# Interface substitutions in a minibinder against a bacterial Fe-S oxidoreductase

Target, a bacterial Fe-S oxidoreductase: MRDSYKQMLDRASAKTQETSKFFKKLKKIKTAELDNLFLERHIRYSSEIDCLDCANCCRGTGPLIKERDIKRLSKSLSMKPGEFTDTYLQVDEEGDMIFREMPCPFIAGNNYCIVYEDRPTACREYPHTDRQKIAKYLGPTLKNYSICPIVYLVIEDLKKTIP

Starting binder: NEFRIKRRFLLNVLRQLKKQPFSSQEEFEAAVDEVAESEKSKYTEEQYEKGKQSLKKILDILAEDDDVNFLKDFFSDEDELKEYVYLYDF

Backbone model:
């Protein structure tokens, strides 16, 4: 992980209580206005953060894997879909497909994702700061604030914009 | 795997809290503690304490002033509840 990203996440961890209080202010903003504020910053900071030089979320719980993810990844790895599933996946207690083991099997020793271009949809959509009705997802967003540099930058920019 | 266990804990507790009405903040807080305690034996002490911490952060963010029944209609169906917890626990 790049040192500047690590520093961002260290700052986020120290500010969790302050940020939780700030999120209560966000709940009072009109839904459409808040969505636009988040979307604009999501787009900007997603372009500035290099996820190939971060990989912090790859050490967490991991993505839900859908059938279209299996098809894409098995093709990328020159495996049959059944072979891919048997090698890398399991069914969890809720009936969902997830990786057998964490950290993610596709994170390399240098924190690179070896399947980045074909990564699961959940990884592609993470950290979800571009969702409509974002106020409903402030809980997950607060968790991700100390995990993802994109979320850190989005929230710190919002703190400057919304007194 | 630690985060997956939090997902299971959060789903089970939120499902239970969503089903019942509350008349006061004191009643709501008591129910949170009771429902969380009912799940305790399924986890190690460390797993349980981390699950409780996550639950309290979620409930604090979701809470509405003057509405102790904010969970009743917050999730329109089981699929939305499940998605919310998965987004939280990813």
């Amino acid at each position: 992980m790049r040192d500047s990203y690590k520093q961002m996440l260290d700052r986020a961890s120290a500010k969790t209580q302050e940020t939780s209080k700030f999120f209560k202010k966000l709940k009072k903003i009109k839904t459409a206005e808040l969505d636009n504020l988040f979307l604009e910053r999501h787009i900007r900071y997603s372009s500035e953060i290099d996820c190939l030089d971060c990989a912090n979320c790859c050490r967490g719980t991991g993505p839900l894997i859908k059938e279209r993810d299996i098809k894409r990844l098995s093709k990328s790895l020159s495996m049959k879909p059944g072979e891919f599933t048997d090698t890398y996946l399991q069914v969890d207690e809720e009936g969902d497909m997830i990786f057998r083991e964490m950290p993610c099997p596709f994170i390399a020793g240098n924190n690179y994702c070896i399947v980045y271009e074909d990564r699961p949809t959940a990884c592609r959509e993470y950290p979800h700061t571009d969702r409509q009705k974002i106020a409903k997802y402030l809980g997950p967003t607060l968790k991700n604030y100390s995990i993802c540099p994109i979320v850190y930058l989005v929230i710190e920019d919002l703190k400057k914009t919304i007194p | 795997n630690e985060f997956r266990i939090k997902r299971r804990f959060l789903l089970n507790v939120l499902r239970q809290l969503k089903k019942q009405p509350f008349s006061s903040q004191e009643e709501f807080e008591a129910a949170v503690d009771e429902v969380a305690e009912s799940e305790k034996s399924k986890y190690t002490e460390e797993q349980y304490e981390k699950g409780k911490q996550s639950l309290k952060k979620i409930l604090d963010i979701l809470a509405e002033d003057d509405d102790v029944n904010f969970l009743k209609d917050f999730f329109s169906d089981e699929d939305e509840l499940k998605e919310y917890v998965y987004l939280y626990d990813f």

All structures and outcomes came from comparing computer predictions, and none was measured.

## Round 1: R4S

The R4S substitution left predicted affinity about the same and was not kept. In binder helix 1, Arg4 had formed a salt bridge with target Glu93 and rested against Ile98. The short serine only grazed Ile98, suggesting that the arginine's contacts were dispensable.

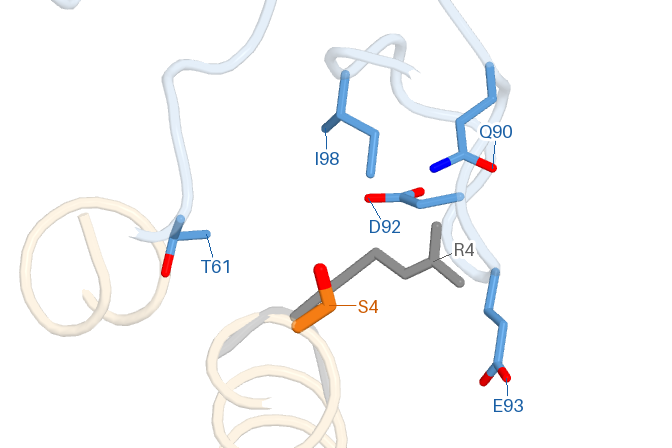
R4S, with the old side chain in gray, the new one in orange, and target residues including Glu93 and Ile98 in blue. Here and below, any dashes link polar atoms that lie close in one sampled model; only those that persist from model to model count as bonds in the text.

## Round 2: E83L

The E83L variant was predicted to perform worse than the working design. Glu83, in binder helix 5, had paired with target Arg131. Leucine cannot form that salt bridge, a likely cause, although the variant could not be placed reliably on the target.

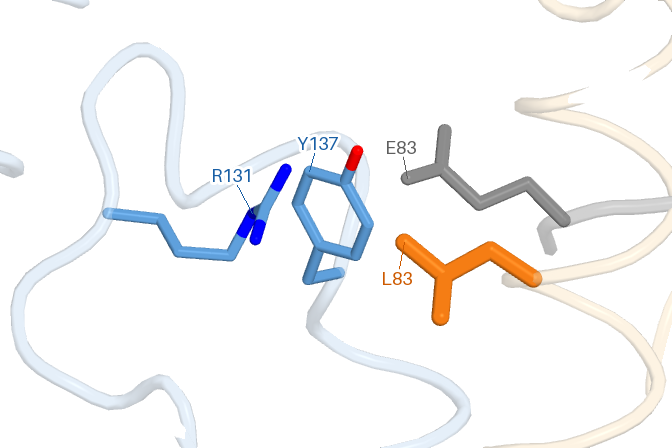
E83L beside target Arg131 and Tyr137.

## Round 3: F74L+D89N

With F74L+D89N in the sequence, computed affinity was essentially unchanged, and neither substitution was kept. Phe74 in binder helix 4 had held target Lys136 through packing and a backbone hydrogen bond, whereas leucine merely brushed it. In helix 5, Asn89 retained a backbone hydrogen bond to target Thr61 but lost the salt bridge to Lys143. New contacts from binder Arg7 and Tyr86 may have compensated.

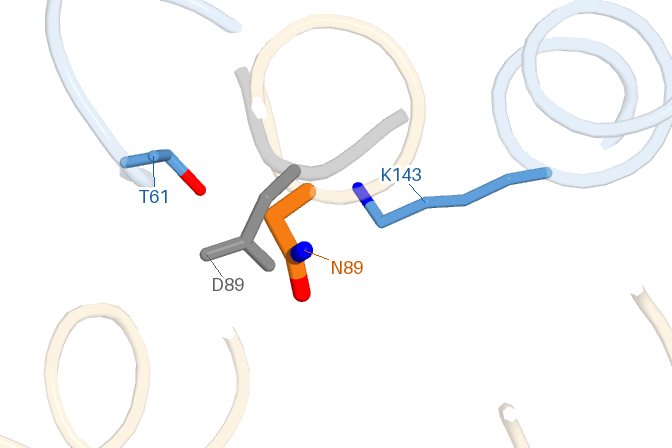
D89N near target Thr61 and Lys143.

## Round 4: D89N

With D89N alone, the modelled complex was about as stable as before, and the working design stayed. A backbone hydrogen bond to target Lys143 replaced the salt bridge, and the bond to Thr61 disappeared. Binder position 89 apparently did not need a negative charge.

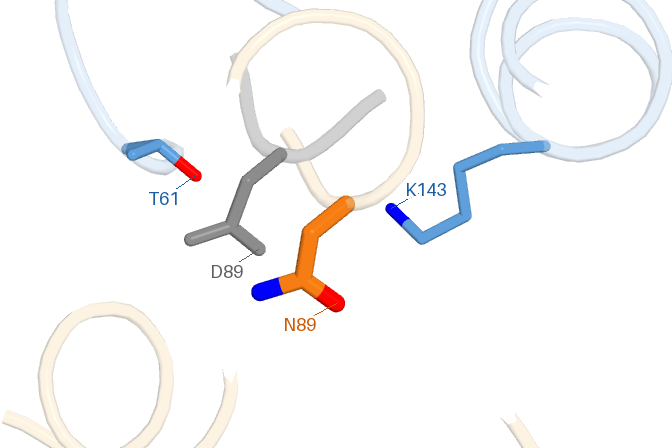
D89N alongside target Thr61 and Lys143.

## Round 5: L87Q

Introducing L87Q lowered predicted affinity. Leu87 in binder helix 5 had nestled against target His128, Tyr137 and Pro140. The variant's placement was uncertain, but a polar amide probably suited this patch of rings less well than a hydrophobic side chain.

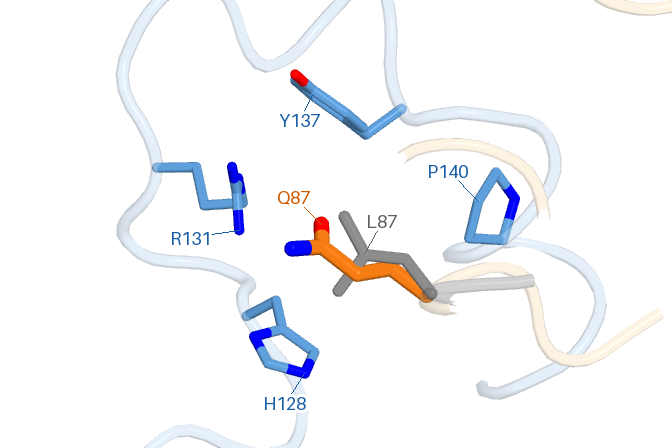
L87Q overlaid on the earlier pose, with target His128, Tyr137 and Pro140.

## Round 6: F3Y+E80R

In predicted binding, the F3Y+E80R variant was impaired. Phe3 in binder helix 1 had lain against target Gly60 and Thr61, while Glu80 in helix 5 had paired with target Lys136. No dependable pose emerged. The added hydroxyl, the charge reversal beside a lysine, or both could have been responsible.

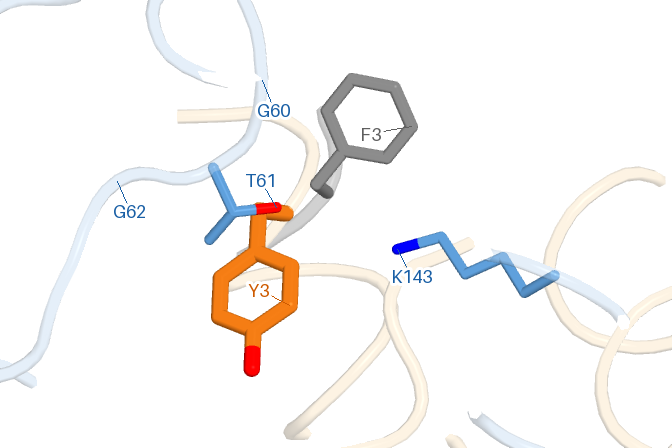
F3Y overlaid on the earlier pose, with target Gly60, Thr61 and Gly62.

## Round 7: E34R+I61F

The E34R+I61F pair boosted predicted affinity and became the working design. Position 34, in binder helix 2, made no lasting target contact before or after. In helix 3, Phe61 met the same target residues as isoleucine had (Phe23, Leu138, Gly139 and Leu142) and kept the backbone hydrogen bond to Lys27. The larger ring may have filled this hydrophobic patch better, though this round did not separate the substitutions.

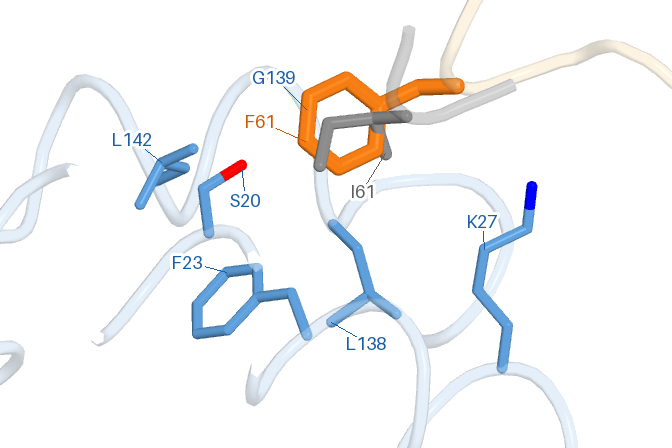
I61F among target Phe23, Lys27, Leu138, Gly139 and Leu142.

## Round 8: R7Y

The R7Y variant was computed to perform worse than the working design. Arg7 in binder helix 1 had formed salt bridges with target Asp92 and Asp96. Tyrosine offered only a hydrogen bond to Asp96, so this acidic patch seemed to prefer a positive charge.

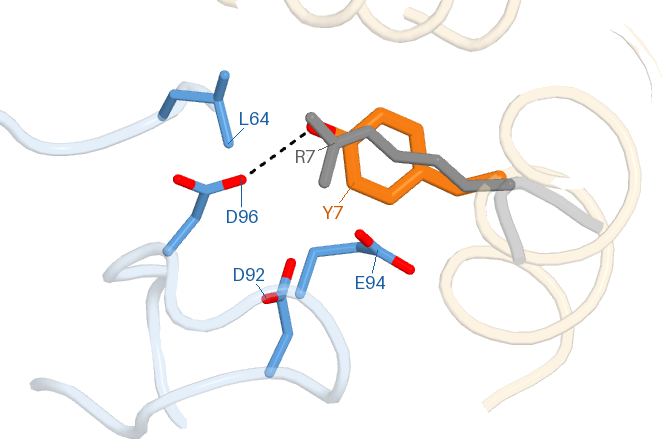
R7Y with target Asp92, Glu94 and Asp96.

## Round 9: F61I

Once F61I was in the sequence, predicted affinity was far lower. Binder Phe61 had covered the patch around target Phe23 and Leu138, and restoring isoleucine left no trustworthy pose. Because binder Arg34 remained, this pointed to phenylalanine as the useful change in round 7.

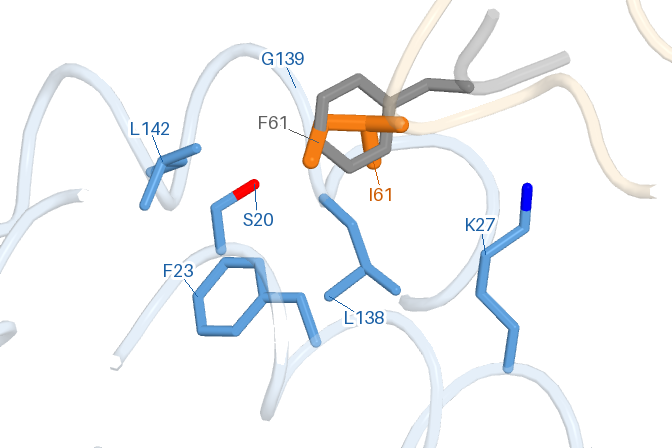
F61I with target Phe23, Leu138 and Leu142.

## Round 10: P21D

When the binder acquired P21D, the modelled complex became far more stable, and the substitution was carried forward. Neither residue at this loop position made steady contact with the target. Elsewhere, binder Phe3 gained packing against target Gly62 and Met102, as did binder Phe61 against target Lys27, while some polar contacts disappeared. Replacing a rigid proline may have let the helices settle differently, but any effect appeared indirect.

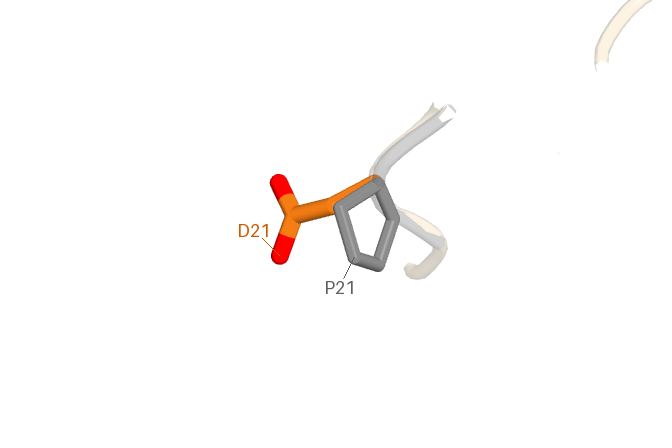
P21D, with the old binder overlaid on the new pose and no target residue close enough to draw.

## Round 11: E80D+Y88K

Introducing E80D+Y88K into binder helix 5 sharply lowered expected affinity. Glu80 had paired with target Lys136, and Tyr88 had leaned on target Gly139, Pro140 and Lys143. Aspartate shortened the reach, while lysine replaced a ring with a positive charge near Lys143. The variant had no reliable pose, and either change could have hurt.

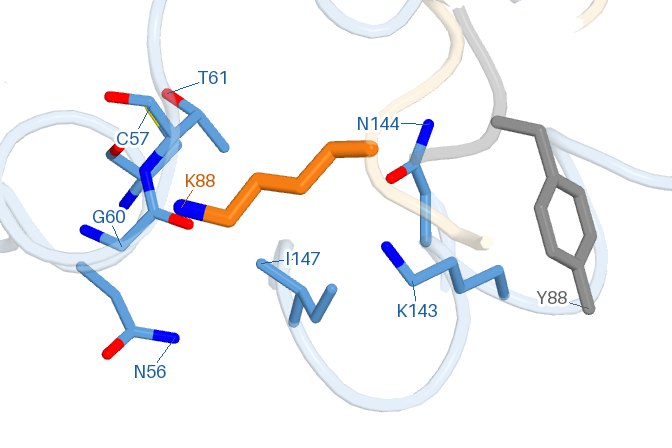
Y88K overlaid on the earlier pose, with target residues including Thr61, Lys143 and Asn144.

## Round 12: F3S

In predicted binding, the F3S variant was severely impaired. Binder Phe3 had packed against target Gly62 and Met102, whereas serine touched and hydrogen-bonded to Thr61. That polar contact apparently could not replace the ring's broad nonpolar surface.

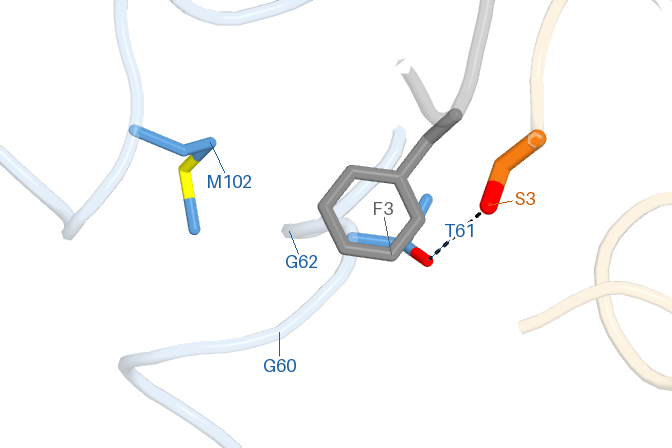
F3S beside target Gly60, Thr61, Gly62 and Met102.

## Round 13: F74L+L87N

The F74L+L87N pair badly compromised predicted affinity. Binder Leu74 preserved the contacts with target Lys136, but Asn87 left target His128 and Tyr137 and only skimmed Pro140 and Lys143. The binder shifted, and its Phe3 lost packing. Rounds 3 and 5 made L87N the likelier cause, although it was not tested alone.

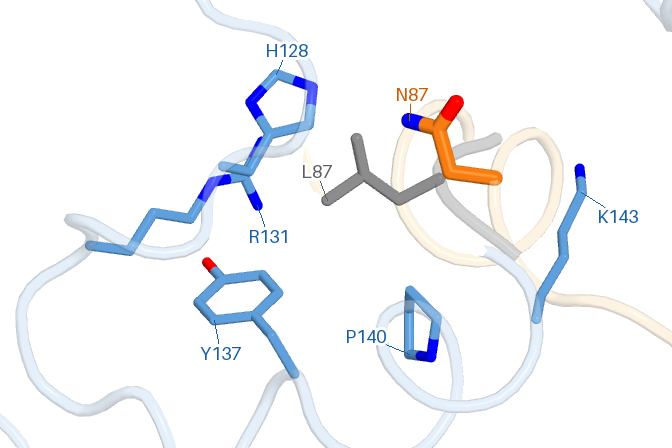
L87N with target His128, Tyr137, Pro140 and Lys143.

## Round 14: K72A

The K72A variant was predicted to perform far worse than the working design. Neither lysine nor alanine at this site in binder helix 4 consistently touched the target, so direct contacts did not explain the result. Among other rearrangements, binder Phe3 came away from target Gly62 and Met102.

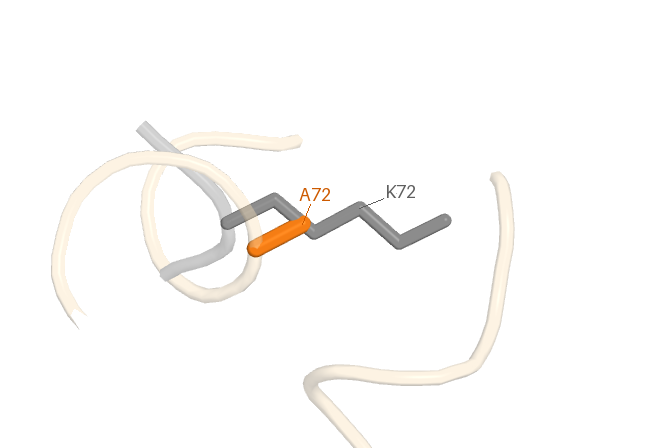
K72A, with the old binder overlaid on the new pose and no target residue within drawing range.

## Round 15: G51P

With G51P in the sequence, computed affinity was much lower. Position 51, in binder helix 3, had no persistent target contact in either form. Proline lacks a backbone amide hydrogen and may have distorted the helix. Binder Phe3 again lost its packing, and binder Lys6 approached the like-charged target Lys143.

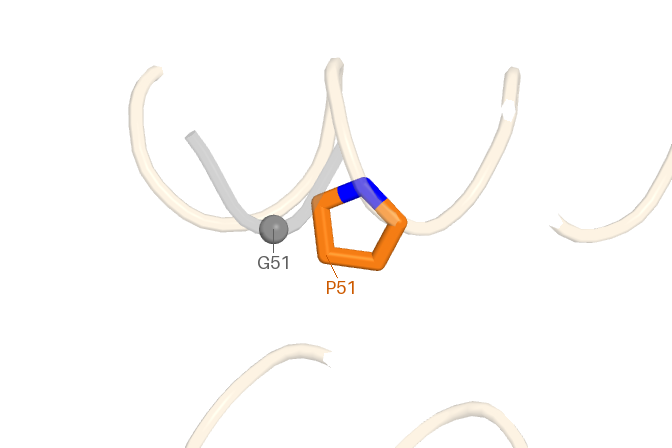
G51P, with no target residue near enough to show.

## Round 16: D89T

When the binder acquired D89T, the modelled complex became more stable, and this variant became the working design. Binder Asp89 had by now only grazed target Lys143, and threonine made no steady contact. No new contact accounted for the gain, and charge removal alone was a doubtful explanation because D89N had been neutral earlier.

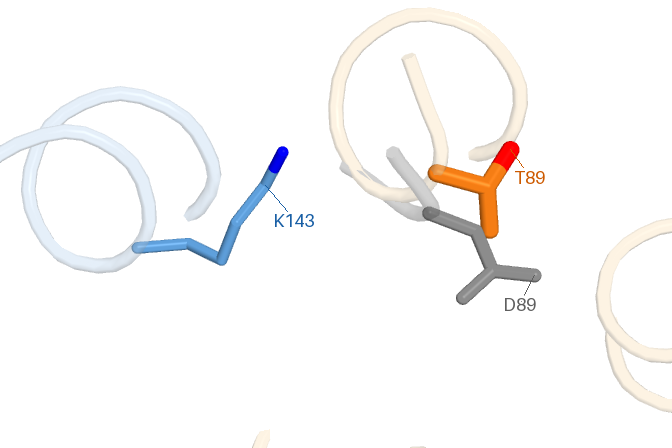
D89T near target Lys143.

## Round 17: Y88Q

Introducing Y88Q lowered predicted affinity. Binder Gln88 still touched target Pro140 but lost tyrosine's packing against Gly139 and Lys143, along with its backbone hydrogen bond to Lys143. The flat ring probably covered this stretch of target helix better.

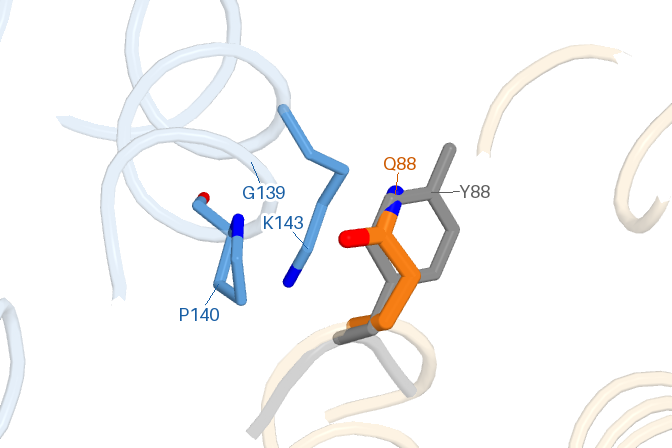
Y88Q beside target Gly139, Pro140 and Lys143.

## Final design

The best design came from round 16 and carried P21D+E34R+I61F+D89T. It was predicted to bind far better than the starting binder, with a confidently modelled interface.

Final sequence: NEFRIKRRFLLNVLRQLKKQDFSSQEEFEAAVDRVAESEKSKYTEEQYEKGKQSLKKILDFLAEDDDVNFLKDFFSDEDELKEYVYLYTF

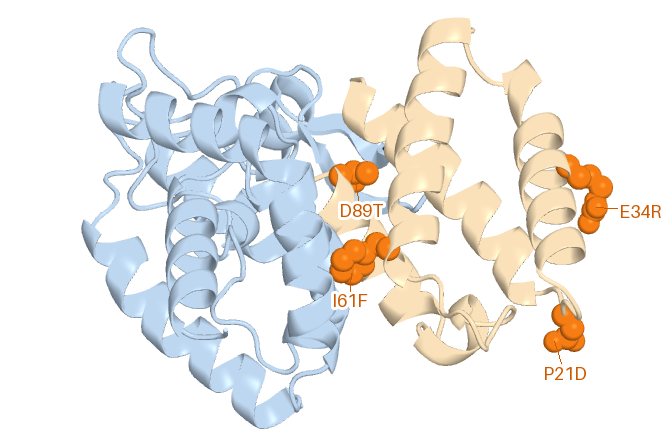
The final complex, with the target in pale blue, the binder in pale orange and the side chains of P21D+E34R+I61F+D89T as orange spheres.

## What this target wants from a binder

The predictions favored large nonpolar or aromatic side chains at the binder's main packing sites. Phe61 sat against target Phe23, Leu138 and Leu142, and Phe3 against the target segment around Gly60. Binder Leu87 met target His128, Tyr137 and Pro140, while binder Tyr88 covered target Gly139, Pro140 and Lys143. Binder Tyr86 and Phe90 also packed into the interface but were never varied.

Around these sites, the predictions favored complementary charges: binder Arg7 near the target's acidic Asp92 and Asp96, although its salt bridges did not persist in the final model, and binder Glu83 opposite target Arg131. The salt bridges of binder Arg4 and Asp89 appeared expendable. Asp21, Lys72 and Thr89 were preferred in the binder despite lacking steady target contacts.

The models argued against putting smaller or more polar residues at the main packing sites, removing the charge at binder positions 7 or 83, and placing proline at position 51 within helix 3.